# A nanobody against an HP0268 domain-containing protein

The target was an HP0268 domain-containing protein from Helicobacter.

Target sequence: MELKLATMDIGQTPKKITLDGLYEQISSTNKDSIFYYFDRENSHKELQKAKTFLESKGKKVYIDEVHYGLDPKDFIYEFHIVSKID

Starting nanobody, numbered sequentially along the chain: QVQLVESGGGSVQAGGSLRLSCVASGDTFNIELLGWFRQAPGKEREGVAALFIPIGATYYADSVKGRFTVSLDNAKNTVYLQMNSLKPEDTALYYCAARIYIPGDPEGRYTYHYWGQGTQVTVSA

This is the structural model for those sequences.
Amino acid sequence: MELKLATMDIGQTPKKITLDGLYEQISSTNKDSIFYYFDRENSHKELQKAKTFLESKGKKVYIDEVHYGLDPKDFIYEFHIVSKID
Amino acid sequence: QVQLVESGGGSVQAGGSLRLSCVASGDTFNIELLGWFRQAPGKEREGVAALFIPIGATYYADSVKGRFTVSLDNAKNTVYLQMNSLKPEDTALYYCAARIYIPGDPEGRYTYHYWGQGTQVTVSA
């Protein structure tokens, strides 16, 4: 399963990342808290699967919308990914 | 508190260019979003451009795409709006605005907390 990363500019094709690729990047940073940004065209089902996957790997994931304009459709998704402490 | 001061407005003929500047001062480290807005006489204020700082993403209104460019100079705490191929319809008072990130305040993610006083742009036919 792949997710579309948020685009940086108008007309760019979104870069994609697999769930395993995302987890590998998160794990390599050694940070307890990290943010990822995803395109608004990712489905809620896909985003929820990503959240569930990361939480199965010992993370806590918070999903929010970052609204940058006055139109309700002008947003991107924010994943706040926190490492659980055992 | 954040203070925003715009400059660079003026009069120009259609087809011309202007660059607006907005200097941010005060507690600027939590700014997550910088926006340019405009309001023409008798019209509602509208969004023109925005820059989402965490990833450097830029967004534009359809009416200005390809003509305007927003950029940030972090060292100077200054956001710019380069306006090319100006049209009389671009005549307006232009405002700089900022959103700060406030943890635990989801309503703050839908507004701009600070606004400048504006700089006038006038484009003659």
């Amino acid at each position: 399963m792949e997710l579309k990363l948020a685009t940086m500019d108008i007309g760019q094709t979104p870069k994609k990342i697999t769930l395993d690729g995302l987890y590998e990047q998160i794990s390599s940073t050694n940070k307890d808290s990290i943010f990822y940004y995803f395109d608004r065209e990712n489905s809620h089902k896909e985003l929820q699967k990503a959240k569930t996957f990361l939480e199965s790997k010992g993370k806590k994931v918070y999903i929010d919308e970052v609204h940058y304009g006055l139109d309700p459709k002008d947003f991107i998704y924010e994943f706040h990914i926190v490492s659980k402490i055992d | 508190q954040v203070q925003l001061v715009e400059s660079g407005g003026g009069s120009v003929q259609a087809g011309g260019s202007l660059r607006l500047s907005c200097v941010a001062s005060g507690d600027t480290f939590n700014i997550e979003l910088l926006g340019w807005f405009r309001q023409a006489p008798g019209k509602e204020r509208e969004g023109v451009a925005a820059l989402f700082i965490p990833i450097g993403a830029t967004y534009y209104a359809d009416s200005v795409k390809g003509r305007f460019t927003v950029s940030l100079d972090n060292a100077k705490n200054t956001v710019y709006l380069q306006m090319n191929s100006l049209k009389p319809e671009d005549t307006a008072l232009y405002y700089c605005a900022a959103r700060i990130y406030i943890p635990g305040d989801p309503e703050g993610r839908y507004t701009y907390h600070y606004w400048g006083q504006g700089t006038q742009v006038t484009v003659s036919a």

Every structure here was modeled, and every statement about binding is a prediction from those models rather than a measurement.

## CDR1 and CDR2 around the target's Tyr68 and Met8

We began in the binder's CDR2 with Tyr59His, which was predicted to bind better. The tyrosine had rested against the target's Tyr68, and the smaller histidine kept that contact while also meeting Ile10. Nearby, the binder's Ala50 and Phe52 gained contacts with the target's Leu70 and Tyr68, respectively, while its framework residues Phe37 and Lys65 lost theirs. Perhaps a smaller ring let CDR2 settle more comfortably. This variant became the incumbent, the design on which the next replacement was made and against which it was judged.

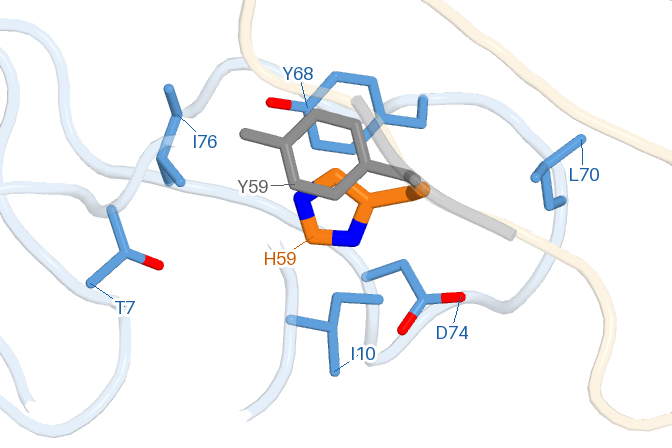
Tyr59His near the target's Ile10, Tyr68 and Leu70, with the old side chain in gray, the new one in orange and target residues in blue. The close-ups each come from a single predicted structure, whose polar contacts are dashed; the text goes by what most predictions agree on, which may be fewer bonds.

Next came Leu33Met in CDR1, and predicted binding was stronger. Both side chains lay against the target's Tyr68, and the only new interaction was a hydrogen bond from the binder's Tyr110 to the target's His67. Unbranched, flexible methionine may fit an aromatic neighbor more easily than leucine does, though the contacts do not establish that. Met33 was carried forward.

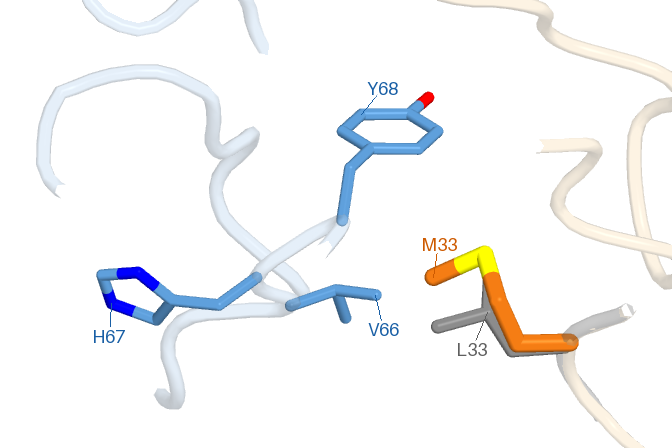
Leu33Met beside the target's Val66, His67 and Tyr68.

With Gly56Ser in CDR2, predicted binding was essentially unchanged. Serine, like glycine, only grazed the target's Met8. Elsewhere the binder's Thr58 gained a hydrogen bond to the Met8 backbone and its Tyr112 met the target's Tyr68, with no evident benefit. The incumbent kept Gly56.

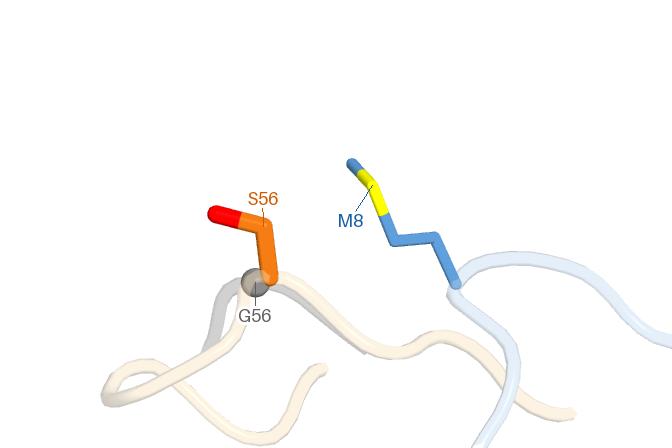
Gly56Ser next to the target's Met8.

Back at binder position 59, His59Arg was computed to be favorable. In the incumbent's model, histidine touched the target's Tyr68 and Leu70. Arginine lay along Asp9, Ile10 and Tyr68 and hydrogen-bonded to the backbone of Met8. Its shape plausibly suits this spot, with a slender stem to lie against hydrophobic side chains and a polar tip to reach the backbone. The gain came even though the binder's Glu32 now sat near a like charge, the target's Glu78. Arg59 joined the incumbent.

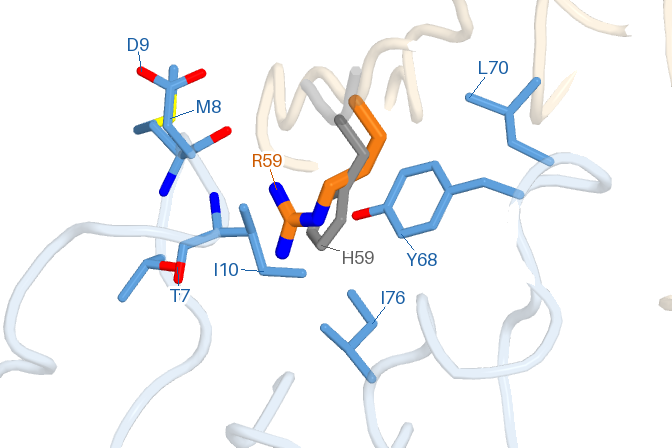
His59Arg among the target's Met8, Asp9, Ile10 and Tyr68.

## CDR3 beside the target's His67

Gly108Ala and Tyr110Glu were made together in CDR3, and the variant was predicted to bind better. Neither glycine nor alanine at 108 made lasting contact with the target. Tyr110 had leaned on the target's His67 and hydrogen-bonded to it, whereas glutamate had no consistent partner. So an interaction disappeared and the prediction improved, which the contacts do not explain. Both replacements were kept, and neither can be credited alone.

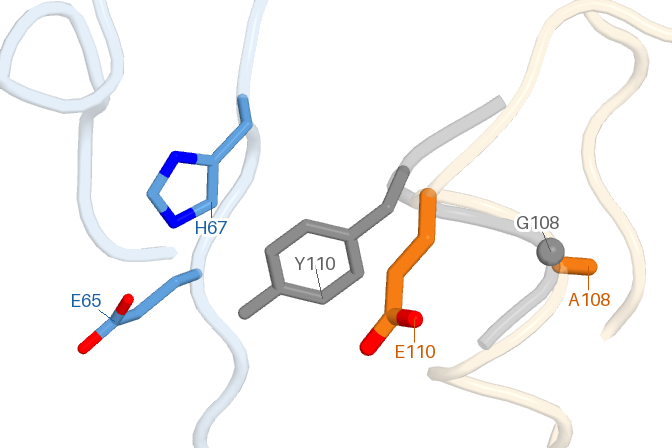
Gly108Ala and Tyr110Glu, with the target's Glu65 and His67.

## CDR2 and its neighbors along the target's strands and loops

When Arg59Trp was paired with Tyr101Leu in CDR3, predicted binding was much weaker. Tryptophan retained the target's Tyr68 but gave up arginine's contact with Ile10 and its hydrogen bond to Met8. Leucine failed to hold the target's Phe35, which Tyr101 had touched. The binder's Pro54 also left the target's Tyr37, while its own Phe37 regained Leu70 on the target. Either replacement could have done the damage, and both were discarded.

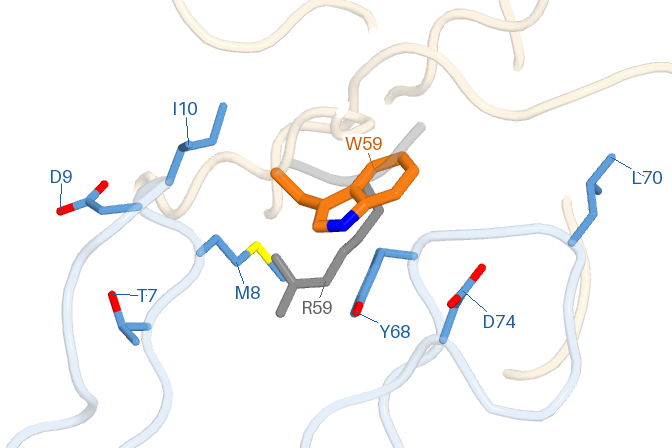
Arg59Trp, from the variant that also carried Tyr101Leu, near the target's Met8, Ile10 and Tyr68.

The combination of Gly56Phe and Arg59Tyr was computed to be strongly unfavorable. Phenylalanine, for all its size, still only brushed the target's Met8. Tyrosine touched the target's Ile10, Tyr68, Leu70 and Asp74 and hydrogen-bonded to Asp74, but the bond to the Met8 backbone was gone. A longer set of contacts had not made a better prediction, although this pair alone could not tell us which replacement was responsible. The incumbent stood.

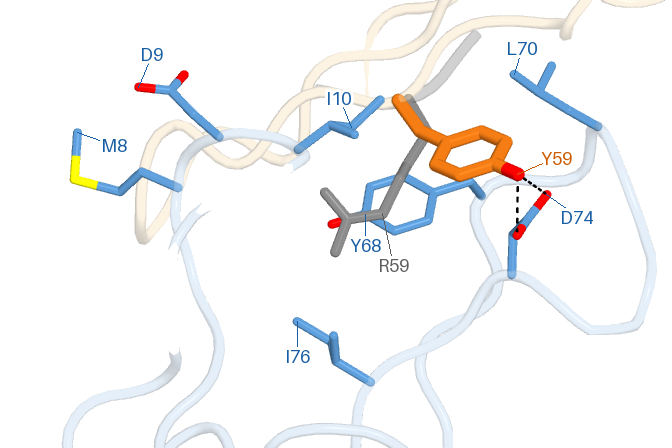
Arg59Tyr, from the variant that also carried Gly56Phe, with the target's Ile10, Tyr68, Leu70 and Asp74.

Phe52Arg, also in CDR2, was predicted to bind far worse. Phenylalanine had sat against a hydrophobic patch formed by the target's Tyr37, Val66, Tyr68 and Ile76. With arginine, the modeled complex was too uncertain for its contacts to be read. A reasonable inference is that this patch accommodates a nonpolar ring much better than a charge that must shed its water. Phe52 stayed.

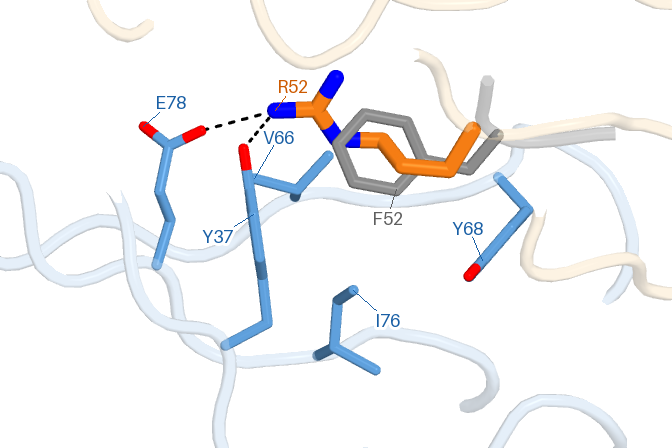
Phe52Arg at the target's Tyr37, Val66, Tyr68 and Ile76.

Thr58Asn, a little further along CDR2, was computed to be about neutral. Threonine had hydrogen-bonded to the target's Asp9 and paired backbone to backbone with Met8. Asparagine lost the Asp9 bond but preserved the pairing, which suggests that the main chain matters more here than the side chain. The incumbent retained threonine.

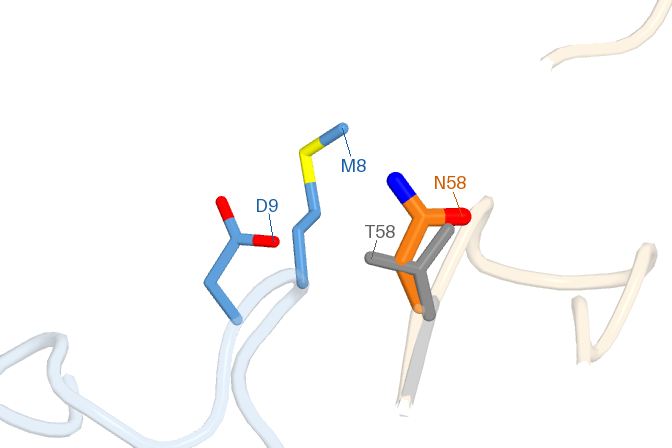
Thr58Asn alongside the target's Met8 and Asp9.

Gly56Trp made no appreciable difference to predicted binding. Even the largest side chain merely skimmed the target's Met8, and a new hydrogen bond from the binder's Arg59 to the target's Thr7 backbone brought no clear gain. Since serine had also been tolerated, position 56 probably lies at the rim with room to spare. Glycine remained.

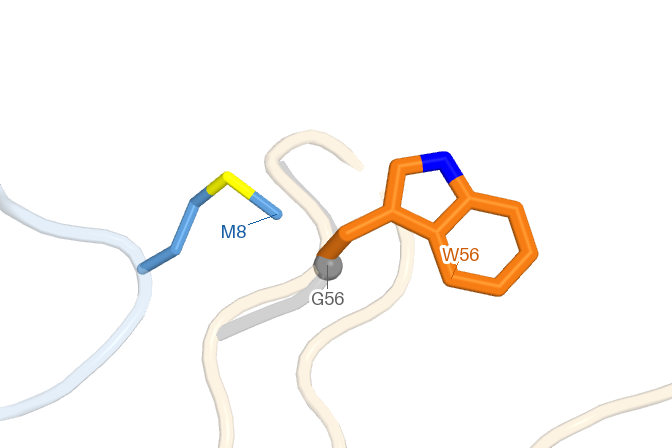
Gly56Trp next to the target's Met8.

For Phe52Leu, predicted binding was much weaker. Leucine still reached the target's Tyr37, Tyr68 and Ile76, but it lost Val66, and a new contact between the binder's Glu110 and the target's His67 did not compensate. Being hydrophobic was apparently not enough, and the patch seems to need the breadth of a flat ring. The variant was set aside.

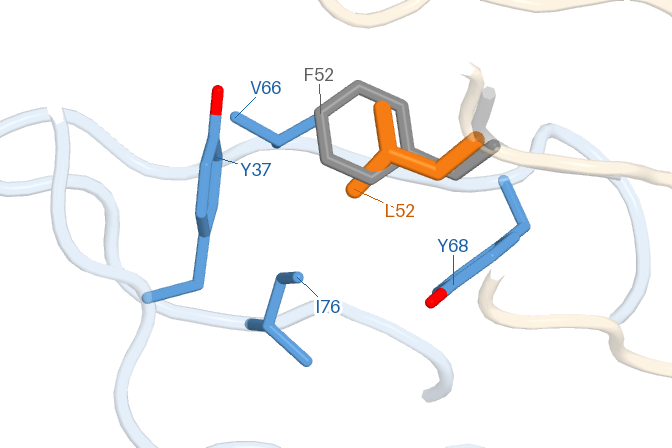
Phe52Leu facing the target's Tyr37, Val66, Tyr68 and Ile76.

Arg59Tyr on its own was computed to be strongly unfavorable. Tyrosine again traded the hydrogen bond to the target's Met8 backbone for one to Asp74, and spread across Ile10, Tyr68 and Leu70. The binder's Tyr101 also lost the target's Phe35. This replacement was therefore sufficient for a large loss without Gly56Phe. A bulky, rigid ring here may shift how the nanobody sits, an interpretation that also fits the earlier gain with histidine. We continued with Arg59.

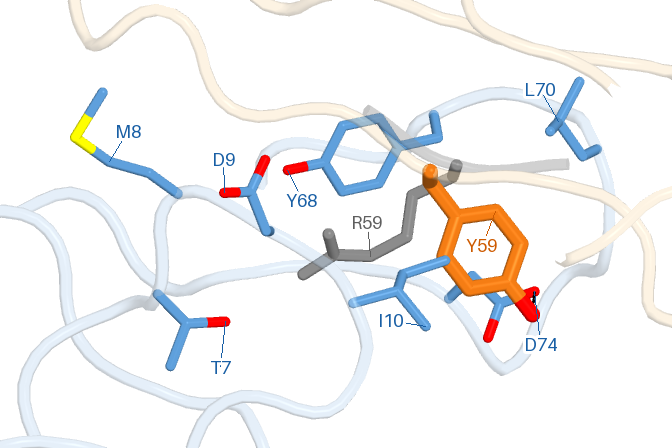
Arg59Tyr between the target's Met8, Ile10, Tyr68, Leu70 and Asp74.

Restoring two starting residues together, through Met33Leu and Arg59Tyr, gave a variant predicted to bind far worse. Leucine touched the target's Tyr68, as methionine had. Tyrosine contacted Ile10, Tyr68 and Asp74, now hydrogen-bonding to Tyr68 in place of arginine's bond to Met8, and the binder's Ala50 came away from Tyr68. Arg59Tyr alone had already caused a large drop, so leucine's share was unclear. Neither reversion was adopted.

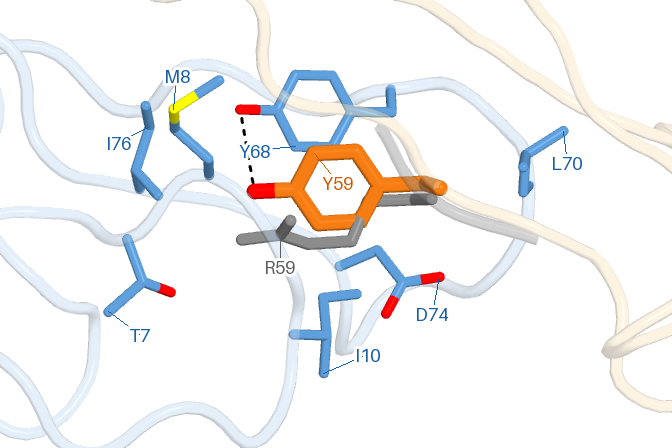
Arg59Tyr, from the variant that also carried Met33Leu, near the target's Ile10, Tyr68 and Asp74.

Phe52Tyr added just a hydroxyl to the binder, and it was computed to be unfavorable. The ring kept all of phenylalanine's partners and gained a hydrogen bond to the target's Tyr37, while the binder's Tyr101 lost the target's Phe35. The new bond may not have repaid the cost of fitting a polar group into a hydrophobic site. The loss was milder than with leucine or arginine, consistent with a preference for a ring, but the incumbent kept phenylalanine.

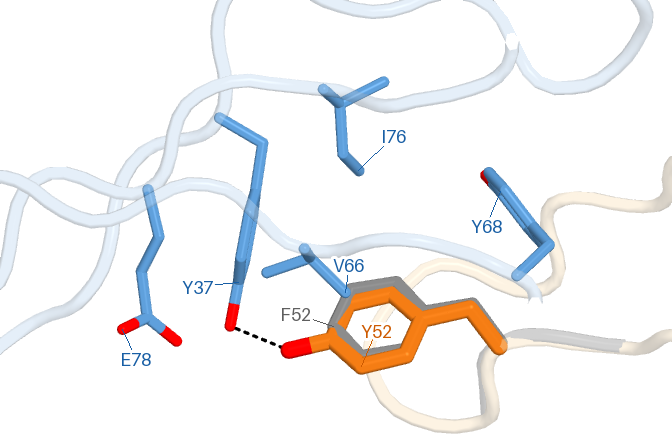
Phe52Tyr with the target's Tyr37, Val66, Tyr68 and Ile76.

## The binder's three loops and the target's strands

Tyr101Arg in CDR3 was predicted to bind about as well as the incumbent. Arginine preserved tyrosine's contact with the target's Phe35 and added a salt bridge to Glu78. Meanwhile, the binder's Thr58 lost its hydrogen bond to the target's Asp9, and Arg59 lost its bond to the Met8 backbone. Gains and losses may have canceled, but the result also cautions against attributing all of Arg59's value to that bond. Tyr101 was retained.

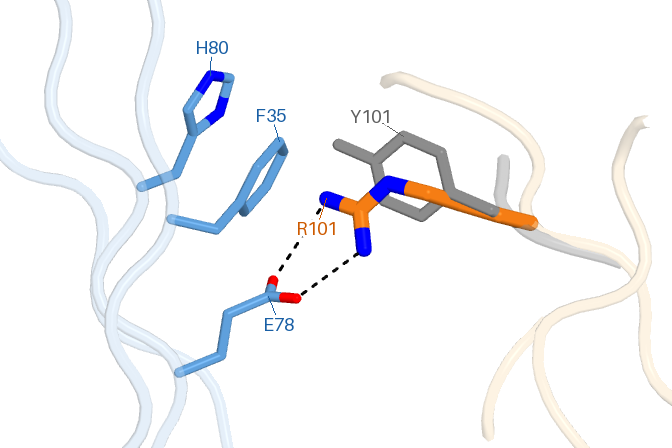
Tyr101Arg near the target's Phe35, Glu78 and His80.

With Met33Tyr and Phe52Leu together, predicted binding fell sharply. Tyr33 added the target's Val66 to the existing Tyr68 contact, while Leu52 held only Tyr37 and Tyr68, losing Val66 and Ile76. The polar contacts rearranged as well. The binder's Arg59 gained bonds to the target's Thr7 backbone and Asp74, and Tyr101 bonded to the target's His80. However, the binder's Arg99 and Arg109 lost their links to the target's His67 backbone and Glu78, respectively. Reaching Val66 from CDR1 evidently did not rescue Phe52Leu, and the incumbent was unchanged.

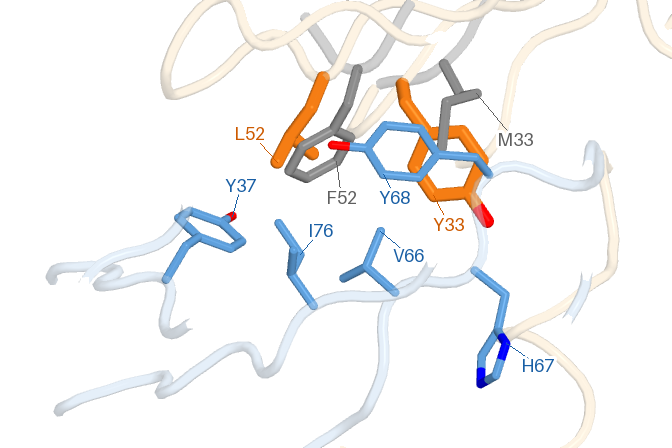
Met33Tyr and Phe52Leu around the target's Tyr37, Val66, Tyr68 and Ile76.

Ala57Leu in CDR2 left predicted binding about where it was. Alanine had touched the target's Met8 and Tyr68, and leucine extended to Ile76, while the binder's Arg59 gained hydrogen bonds to the target's Thr7. But the binder's Ala50 and Phe52 both lost Tyr68, so the extra bulk seems to have redistributed the packing without improving it. Ala57 stayed.

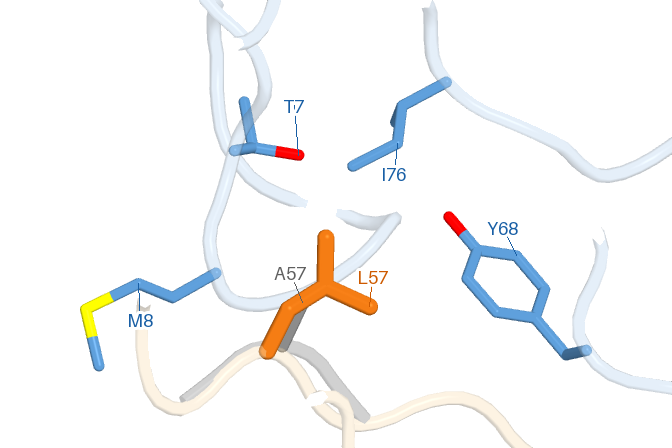
Ala57Leu among the target's Met8, Tyr68 and Ile76.

## The interface as a whole

The best design overall carried Leu33Met, Tyr59Arg, Gly108Ala and Tyr110Glu. It was predicted to bind far better than the starting nanobody, and its interface was modeled with confidence.

Final sequence: QVQLVESGGGSVQAGGSLRLSCVASGDTFNIEMLGWFRQAPGKEREGVAALFIPIGATRYADSVKGRFTVSLDNAKNTVYLQMNSLKPEDTALYYCAARIYIPGDPEARETYHYWGQGTQVTVSA

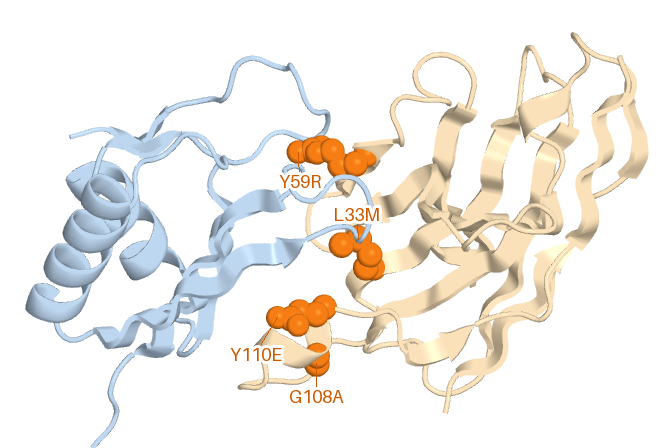
The whole final complex, with the target in pale blue, the binder in pale orange and the side chains that differ from the start as orange spheres.

So what does this target want from a binder? The predictions favor phenylalanine at binder position 52, covering the target's Tyr37, Val66, Tyr68 and Ile76. They favor arginine at 59, lying along the target's Ile10 and Tyr68 with its tip toward the Met8 backbone, and methionine over leucine at 33, also against Tyr68. Ala108 and Glu110 were favored as a pair, for reasons that remained unclear.

Around these positions, the model placed the binder's Pro54 and Ile55 on the target's Tyr37 and paired the backbone of position 58 with Met8. In CDR3, Arg99 and Tyr112 bonded to the backbones of the target's His67 and Tyr68, and Arg109 formed salt bridges with Asp64 and Glu78. Apart from position 58, these binder residues were never varied, so their importance is only inferred. Positions 56, 57, 58 and 101 tolerated the single replacements tried, without a predicted gain.

The predictions argue against a charge, a hydroxyl or a smaller aliphatic side chain at 52, and against tyrosine, and possibly tryptophan, at 59. At both positions they favored the side chain that appeared to fit the site, even when an alternative offered a new hydrogen bond.